# An antibody Fv against a DUF1905 domain protein

The target was a DUF1905 domain-containing protein from Sulfolobaceae: MALSMPLVIPKRKIYRGHKGSYEFYVIYIPQDFNNLLPIPAFVSIIYNNETIKVGVKKPFKVGRVKYAVILPKELAPIWDKIMQENKEVILVLEPVST

The starting Fv, numbered sequentially along each chain, was: VH: QVQLQESGPGLVKPSETLSLTCTVSGFSVSRGNWHWVRQAPGKGLEWLGVILILGITSYNTPFTSRLTISVDTSKNQFSLKLSSVTAADTAVYYCARSNYGGFDHWGQGTLVTVSS VL: EIVLTQSPDFQSVTPKEKVTITCRASQSVSTNLHWYQQKPDQSPKLLIKHASTLQSGIPSRFSGSGSGTDFTLTINSLEAEDAATYYCQQNYGNTITFGQGTKLEIK

Structure prediction before any mutation:
């Protein structure tokens, strides 16, 4: 039985969205990775030679083909800083072991 | 109480490989951002590189062809190999951890002398 | 490569005086600038992270300010134990770099 492999997805941007007055932070996954996604996953962000641990997340489908991960709002100052700098990050998804 | 400790030979001959190990206690090596930094006698600090999760590395530009940083999770260690050393590589070598900022934990440093 | 230039290289100061050390980056580093103290034969010790955040356990006489290219470390009332070399460090670029250091001595 094959297990999902860790994914290292470069050149991702963080976006802030709104649903009414509710703000959220999101990072999109290129559809080319859909068949390989670990769901749920240990999620990390690599930014400026540092790993930022996000935690266990369930990538979710947006529209027909895209997947995304919601980033924790308690780290909003980091997400806002990365977005203000217009920087790309690396998204890392690791399988949750069973 | 995270603690880091460098170990390895203090004397290395020119053209050989400098090999150092950093032993981490109080924290899992698989969960941190682990750096090597050196300081030539009487000089400033020089960053060599980092190893991140999944063995992802980034090396300072002058060292990309000579430097290897690796992790041994079973021993809770990370290590440095610097090939083809010269006298210019004589320095105190530090291992360090970063977490949301600068280097918040350092080893005590180990002097490596490159001499024939 | 982002170059960090500290000023001054050396300063001899009287206890209780205010000390200011500057760090200038060759290009913007946002607030990804950190300060260290290193005493002779010791490892560097983190003082200030992200330009202005005091590291836990560091006396409140130390403070930092700045963003972009110009940064300042301030010691508000110098103590004898503050004699050391101070370094700035950036982690904004792909390569981490340090300033050349500023040595403080007590008169």
């Amino acid at each position: 039985m094959a297990l999902s492999m860790p994914l290292v997805i470069p050149k991702r941007k963080i976006y802030r969205g709104h649903k009414g007055s509710y703000e959220f932070y999101v990072i999109y996954i290129p559809q080319d990775f859909n068949n390989l996604l670990p769901i749920p996953a240990f999620v990390s962000i690599i930014y400026n030679n540092e790993t930022i641990k996000v935690g266990v997340k369930k990538p979710f489908k947006v529209g027909r083909v895209k997947y995304a991960v919601i980033l924790p709002k308690e780290l909003a100052p980091i997400w806002d800083k990365i977005m203000q700098e217009n920087k790309e990050v690396i998204l890392v998804l690791e399988p949750v072991s069973t | 109480q995270v603690q880091l400790q460098e170990s390895g030979p203090g004397l290395v001959k020119p053209s050989e490989t400098l090999s150092l190990t950093c032993t981490v206690s109080g924290f899992s090596v698989s969960r941190g951002n682990w750096h090597w930094v050196r300081q030539a006698p009487g000089k400033g600090l020089e960053w060599l590189g980092v190893i991140l999760i999944l063995g992802i590395t980034s090396y300072n530009t002058p060292f990309t062809s000579r430097l290897t940083i690796s992790v041994d999770t079973s021993k809770n260690q990370f290590s440095l190999k610097l090939s083809s050393v010269t006298a210019a590589d004589t320095a105190v070598y530090y291992c360090a951890r970063s977490n949301y900022g600068g280097f918040d934990h350092w080893g005590q440093g180990t002097l490596v002398t490159v001499s024939s | 490569e982002i170059v960090l230039t500290q000023s001054p290289d050396f300063q001899s100061v009287t206890p209780k005086e205010k000390v200011t050390i500057t760090c200038r980056a060759s290009q913007s580093v946002s607030t990804n600038l950190h300060w260290y103290q290193q005493k002779p034969d010791q490892s560097p010790k983190l003082l200030i992270k992200h330009a202005s955040t005091l590291q836990s356990g560091i006396p409140s006489r130390f403070s930092g300010s700045g963003s972009g290219t110009d940064f300042t470390l301030t010691i508000n009332s110098l103590e004898a134990e503050d004699a050391a070399t101070y370094y700035c460090q950036q982690n904004y670029g792909n390569t981490i770099t340090f300033g050349q250091g500023t040595k403080l001595e007590i008169k």

All structures and binding outcomes here were predicted by computation, and none was measured.

## CDR-H1 and CDR-H2 around target T51

The first mutant, VH I53E, ranked far lower than the starting design, which remained the reference. The isoleucine, in CDR-H2, had rested against T51 and V92 on the target's strands. With glutamate, the complex could not be modelled reliably, so there were no new contacts to compare. A charged group was probably a poor substitute for a side chain that covered nonpolar surface.

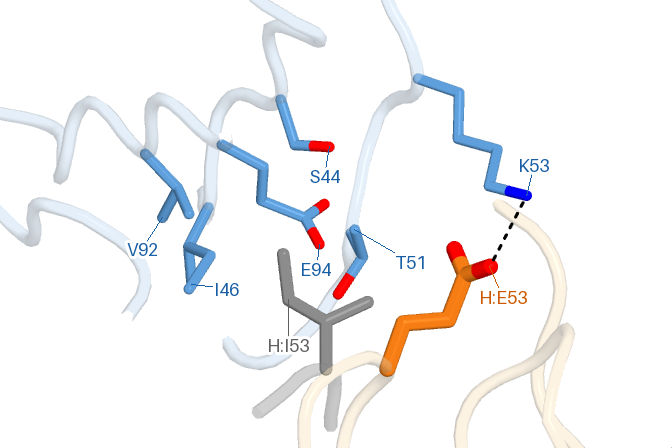
VH I53E near target T51, K53 and V92, with the old side chain in gray, the new one in orange and target residues in blue. Only one of the repeated predictions is pictured each time, with dashes for its possible hydrogen bonds; a bond that most other predictions lack is treated as absent in the text.

VH N33Y, in CDR-H1, was predicted to diminish binding sharply. The asparagine had lain against target E50 and T51, hydrogen bonding to both the backbone and the side chain of T51. No dependable binding arrangement emerged for the mutant, but a tyrosine ring was plausibly too large to reproduce that close polar fit.

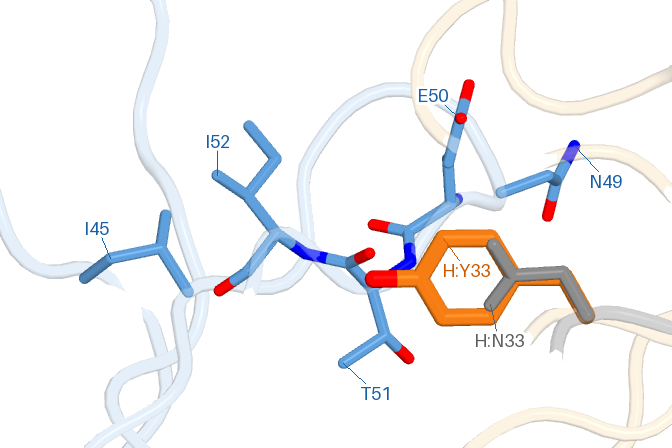
VH N33Y, laid onto the reference pose, beside target N49, E50, T51 and I52.

A smaller replacement at the same position, VH N33V, also ranked far lower. Again the placement of the Fv on the target was uncertain. Valine is close to asparagine in size, but its side chain cannot form hydrogen bonds. Together, the two mutants suggested that the bonds to target T51 mattered and that bulk alone was not the explanation.

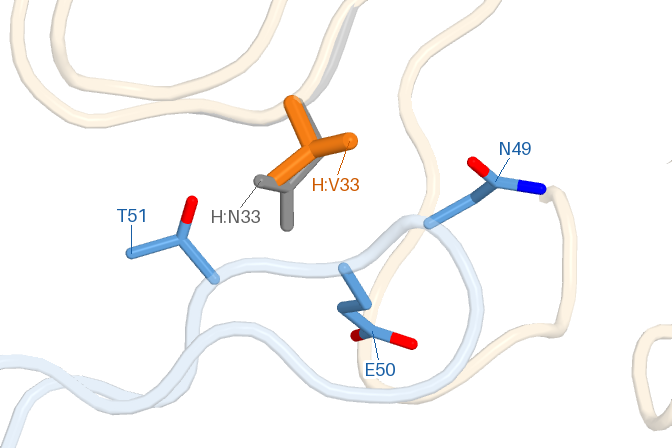
VH N33V, superimposed on the reference pose, with target N49, E50 and T51.

## The target loops at K87 and N49

VL Y92H, in CDR-L3, ranked higher and became the reference. Like tyrosine, histidine leaned on target E85 and K87 and used its backbone to hydrogen bond with K87. The differences lay nearby, where VL H50 gained a hydrogen bond to target K81 and VL N32 lost one to target Y47. The smaller ring may have let the VL loops settle differently against the helix, although its own contacts did not explain the gain.

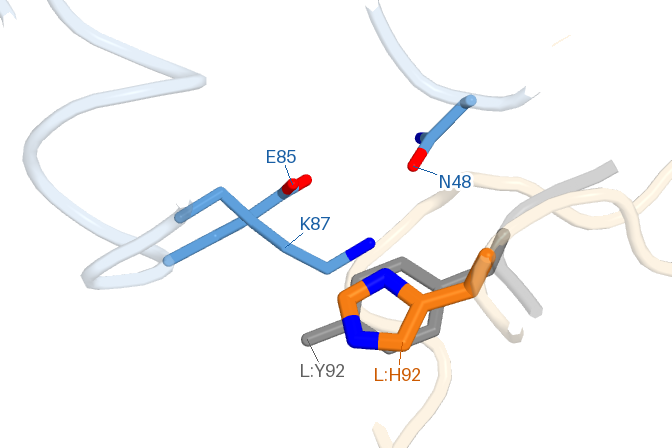
VL Y92H with target N48, E85 and K87.

Adding VH S58N, in CDR-H2, was predicted to boost binding, and this replacement was carried forward too. Serine had hydrogen bonded to target N49, and asparagine kept the same partner. An amide reaches farther than a serine hydroxyl and offers separate donor and acceptor atoms, so better bond geometry was one possible reason.

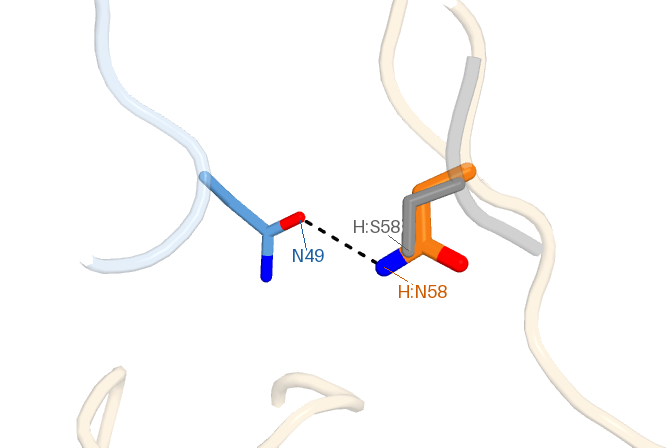
VH S58N next to target N49.

## The target strands and the neighboring helix

VH I53E, repeated on the reference carrying VL Y92H + VH S58N, again ranked far lower. This time the contacts could be read: glutamate stayed against target T51, lost target V92 and formed a salt bridge with target K53. VH N33 traded its packing on target E50 for a hydrogen bond and lost its bond to the T51 backbone, while VH I56 came away from target V8. The new polar contacts apparently did not repay the disturbed fit along the strands.

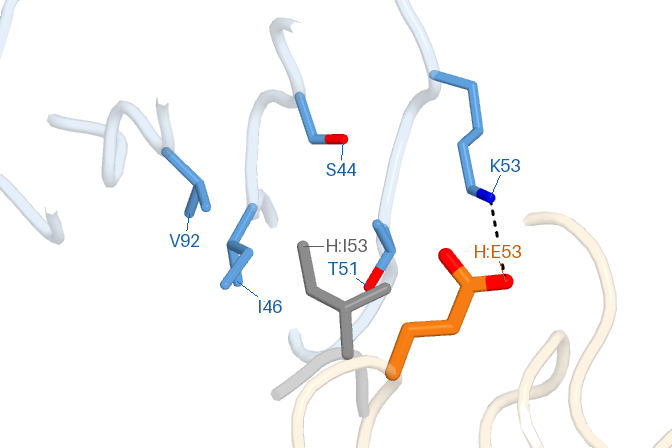
VH I53E among target S44, I46, T51, K53 and V92.

In CDR-H3, VH G101K was predicted to diminish binding. The glycine backbone had hydrogen bonded to target E50, whereas lysine made no lasting contact with the target, despite carrying the opposite charge to E50. VH N33 picked up a hydrogen bond to E50, but that did not rescue the mutant. Glycine may have allowed a loop shape that presented the backbone to this carboxylate.

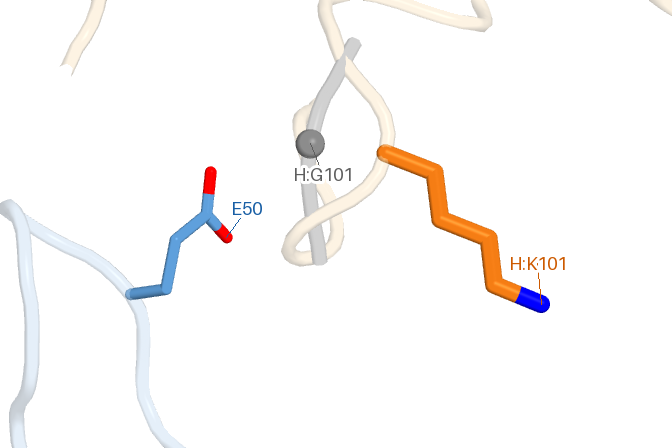
VH G101K alongside target E50.

The CDR-H2 mutant VH L52W ranked far below the reference. Leucine had sat against target I46 and N49, and tryptophan touched the same residues, so the contacts alone did not account for the drop. The large, rigid indole may have fitted poorly in a space suited to leucine.

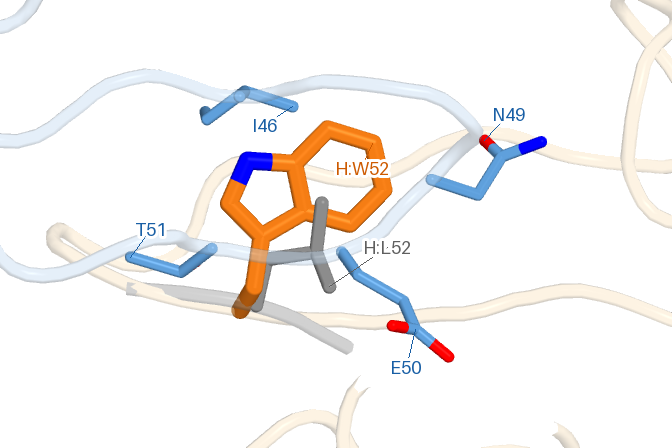
VH L52W facing target I46, N49, E50 and T51.

Predicted binding diminished with VL T31E, in CDR-L1. Threonine had hydrogen bonded to K81 on the target helix. Glutamate could in principle have paired with that lysine, but it found no stable partner on the target, and the bond from VL H50 to K81 disappeared as well. The short hydroxyl side chain seemed better placed for this network than a longer, charged one.

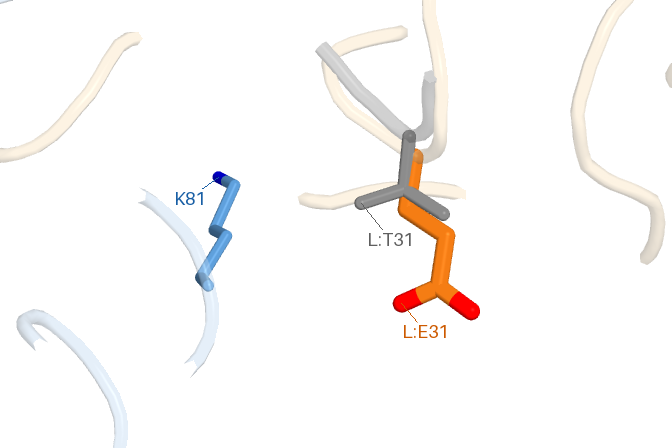
VL T31E near target K81.

Back in CDR-H2, VH I53K ranked far lower. Lysine kept the contact with target T51, gave up V92, touched S44 and formed a salt bridge with E94. Both charges had now found a salt bridge from this position, and both had fared badly. The likely common cause was the loss of isoleucine's branched, nonpolar shape, together with the cost of partly removing a charge from water.

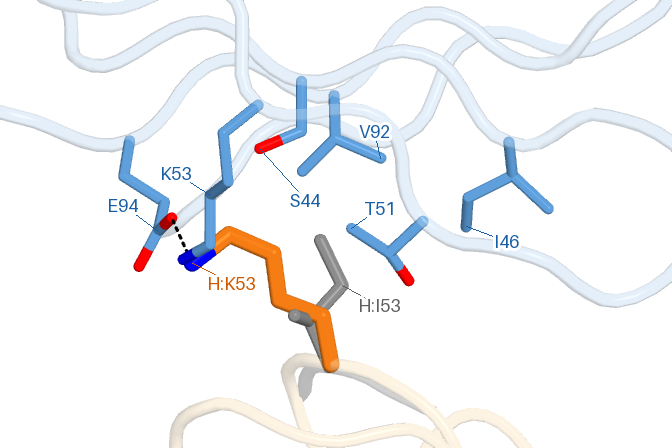
VH I53K with target S44, T51, V92 and E94.

At the next position, VH L54G was predicted to diminish binding greatly. Leucine had covered target P6 and E94, whereas glycine only grazed P6. VH I56 gained a contact with target I46, which did not make up the difference. Removing the side chain probably sacrificed useful nonpolar burial and may also have loosened the loop.

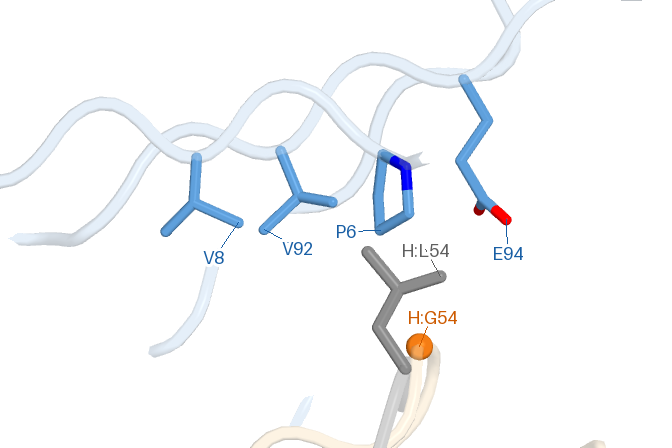
VH L54G opposite target P6, V8, V92 and E94.

## CDR-L3 and the VH loops at target K87 and Y47 to K53

VL H92N ranked higher and became the new reference, with VH S58N retained. Asparagine gave up the ring's packing against target E85 and K87, but kept the backbone hydrogen bond to K87 and added one from its side chain. Its neighbor VL N91 also engaged more closely, packing against target N48 and gaining hydrogen bonds to the N48 backbone and to N49. A compact amide may have both suited the lysine and let CDR-L3 sit closer to the target loop.

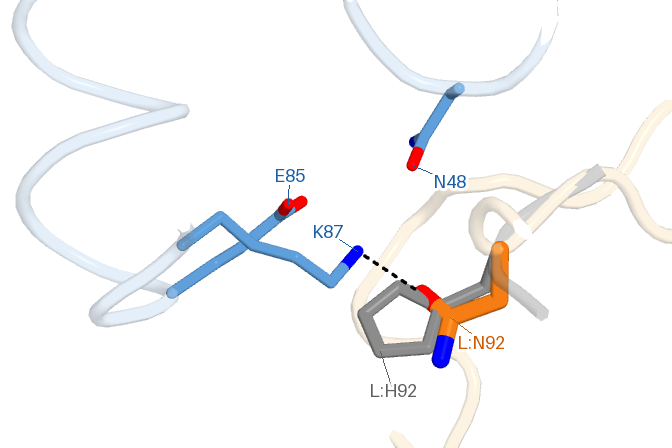
VL H92N beside target N48, E85 and K87.

The CDR-H3 replacement VH Y100G ranked lower than this reference. The backbone hydrogen bond to target E50 survived, but the ring's contacts with target Y47 and I78 were gone. Some packing elsewhere was lost too, including that of VH N33 on target T51 and VH L52 on target E50. The tyrosine thus appeared to contribute through its ring as well as its backbone.

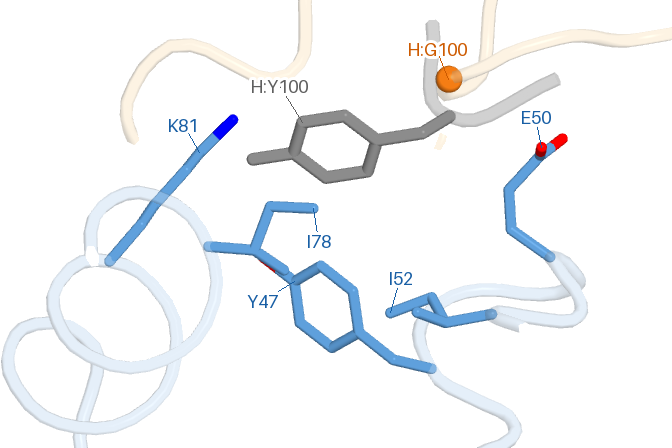
VH Y100G with target Y47, E50, I52 and I78.

On the reference carrying VL N92, VH I53E was once more predicted to diminish binding severely. Here isoleucine had lain against target I46 and T51, with a hydrogen bond from its backbone to T51. Glutamate still touched T51 and reached target K53 to form a salt bridge, but lost I46 and the backbone bond. VH N33 again lost its bond to the T51 backbone. The gain in VL evidently had not relaxed the requirement at this VH position.

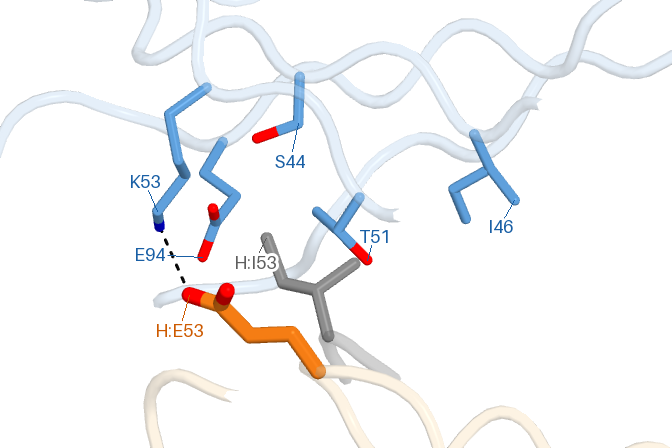
VH I53E near target I46, T51, K53 and E94.

With VL N91G, in CDR-L3, the design ranked lower. Glycine preserved the backbone hydrogen bond to target N48, but could not supply the asparagine's packing on N48 or its bonds to the N48 backbone and N49. VL I96 also lost touch with target N49. The amide therefore seemed to help hold this target loop against CDR-L3.

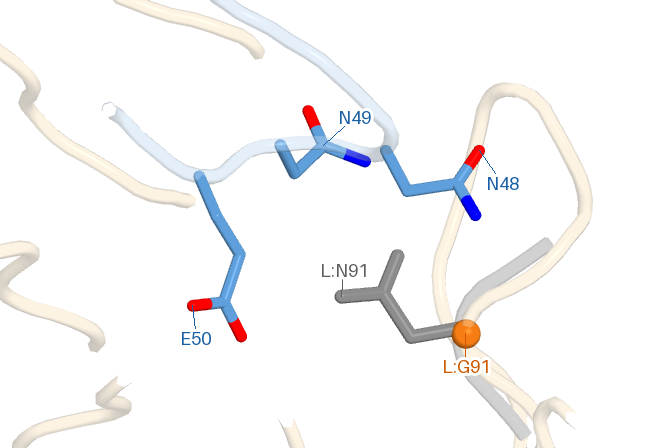
VL N91G by target N48, N49 and E50.

VH S98T, in CDR-H3, left the ranking essentially unchanged and was not kept. Serine and threonine each touched target E50 and hydrogen bonded to it. The shared hydroxyl presumably did the work, and the added methyl group was tolerated, although the contact between VL I96 and target N49 was lost.

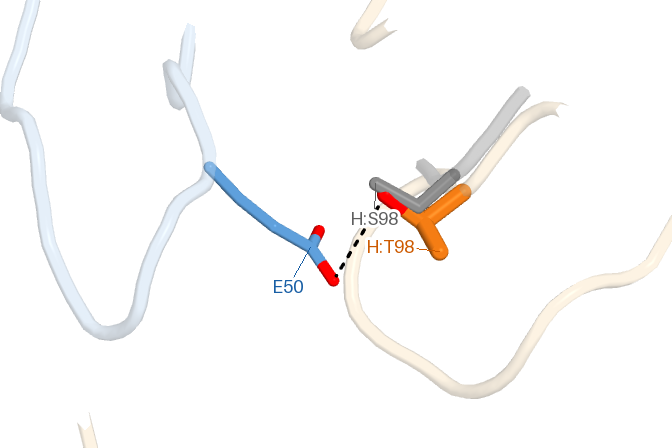
VH S98T next to target E50.

## The whole interface

The best design carried VH S58N + VL Y92N, the latter reached by way of histidine. It ranked far higher than the starting design, and its interface was predicted with confidence.

Its sequence was: VH: QVQLQESGPGLVKPSETLSLTCTVSGFSVSRGNWHWVRQAPGKGLEWLGVILILGITNYNTPFTSRLTISVDTSKNQFSLKLSSVTAADTAVYYCARSNYGGFDHWGQGTLVTVSS VL: EIVLTQSPDFQSVTPKEKVTITCRASQSVSTNLHWYQQKPDQSPKLLIKHASTLQSGIPSRFSGSGSGTDFTLTINSLEAEDAATYYCQQNNGNTITFGQGTKLEIK

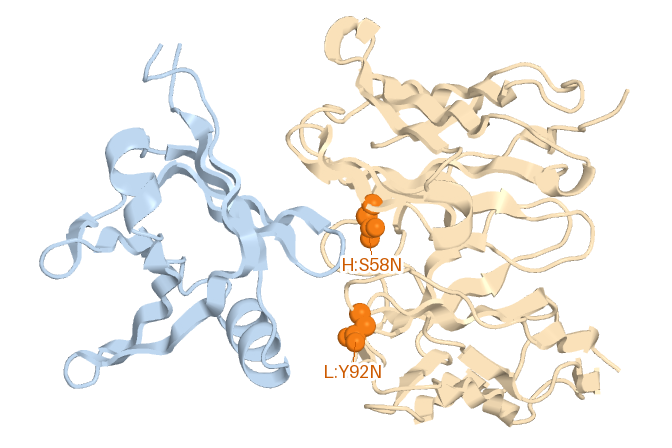
The final complex, with the target in pale blue, the binder in pale orange and the side chains that differ from the start as orange spheres.

Against the target's strands and nearby P6, the predictions favored medium-sized aliphatic side chains at VH L52, I53 and L54, covering target I46, T51 and P6. Beside them, they favored a small amide at VH N33 to bond with target T51. In CDR-H3, the preferred combination was a ring at VH Y100 against target Y47 and I78, with VH G101 offering its backbone to target E50. Either serine or threonine served at VH position 98.

Toward the target's N48, N49 and K87 loop residues and its helix, the predictions favored compact, neutral hydrogen bonding groups: asparagine at VH 58, VL 91 and VL 92, and threonine at VL 31 facing target K81. They disfavored tryptophan at VH 52, tyrosine or valine at VH 33, and trimming VH 54, VH 100 or VL 91 to glycine. They also disfavored every charge introduced at VH 53, VH 101 or VL 31, even with an oppositely charged target residue close by.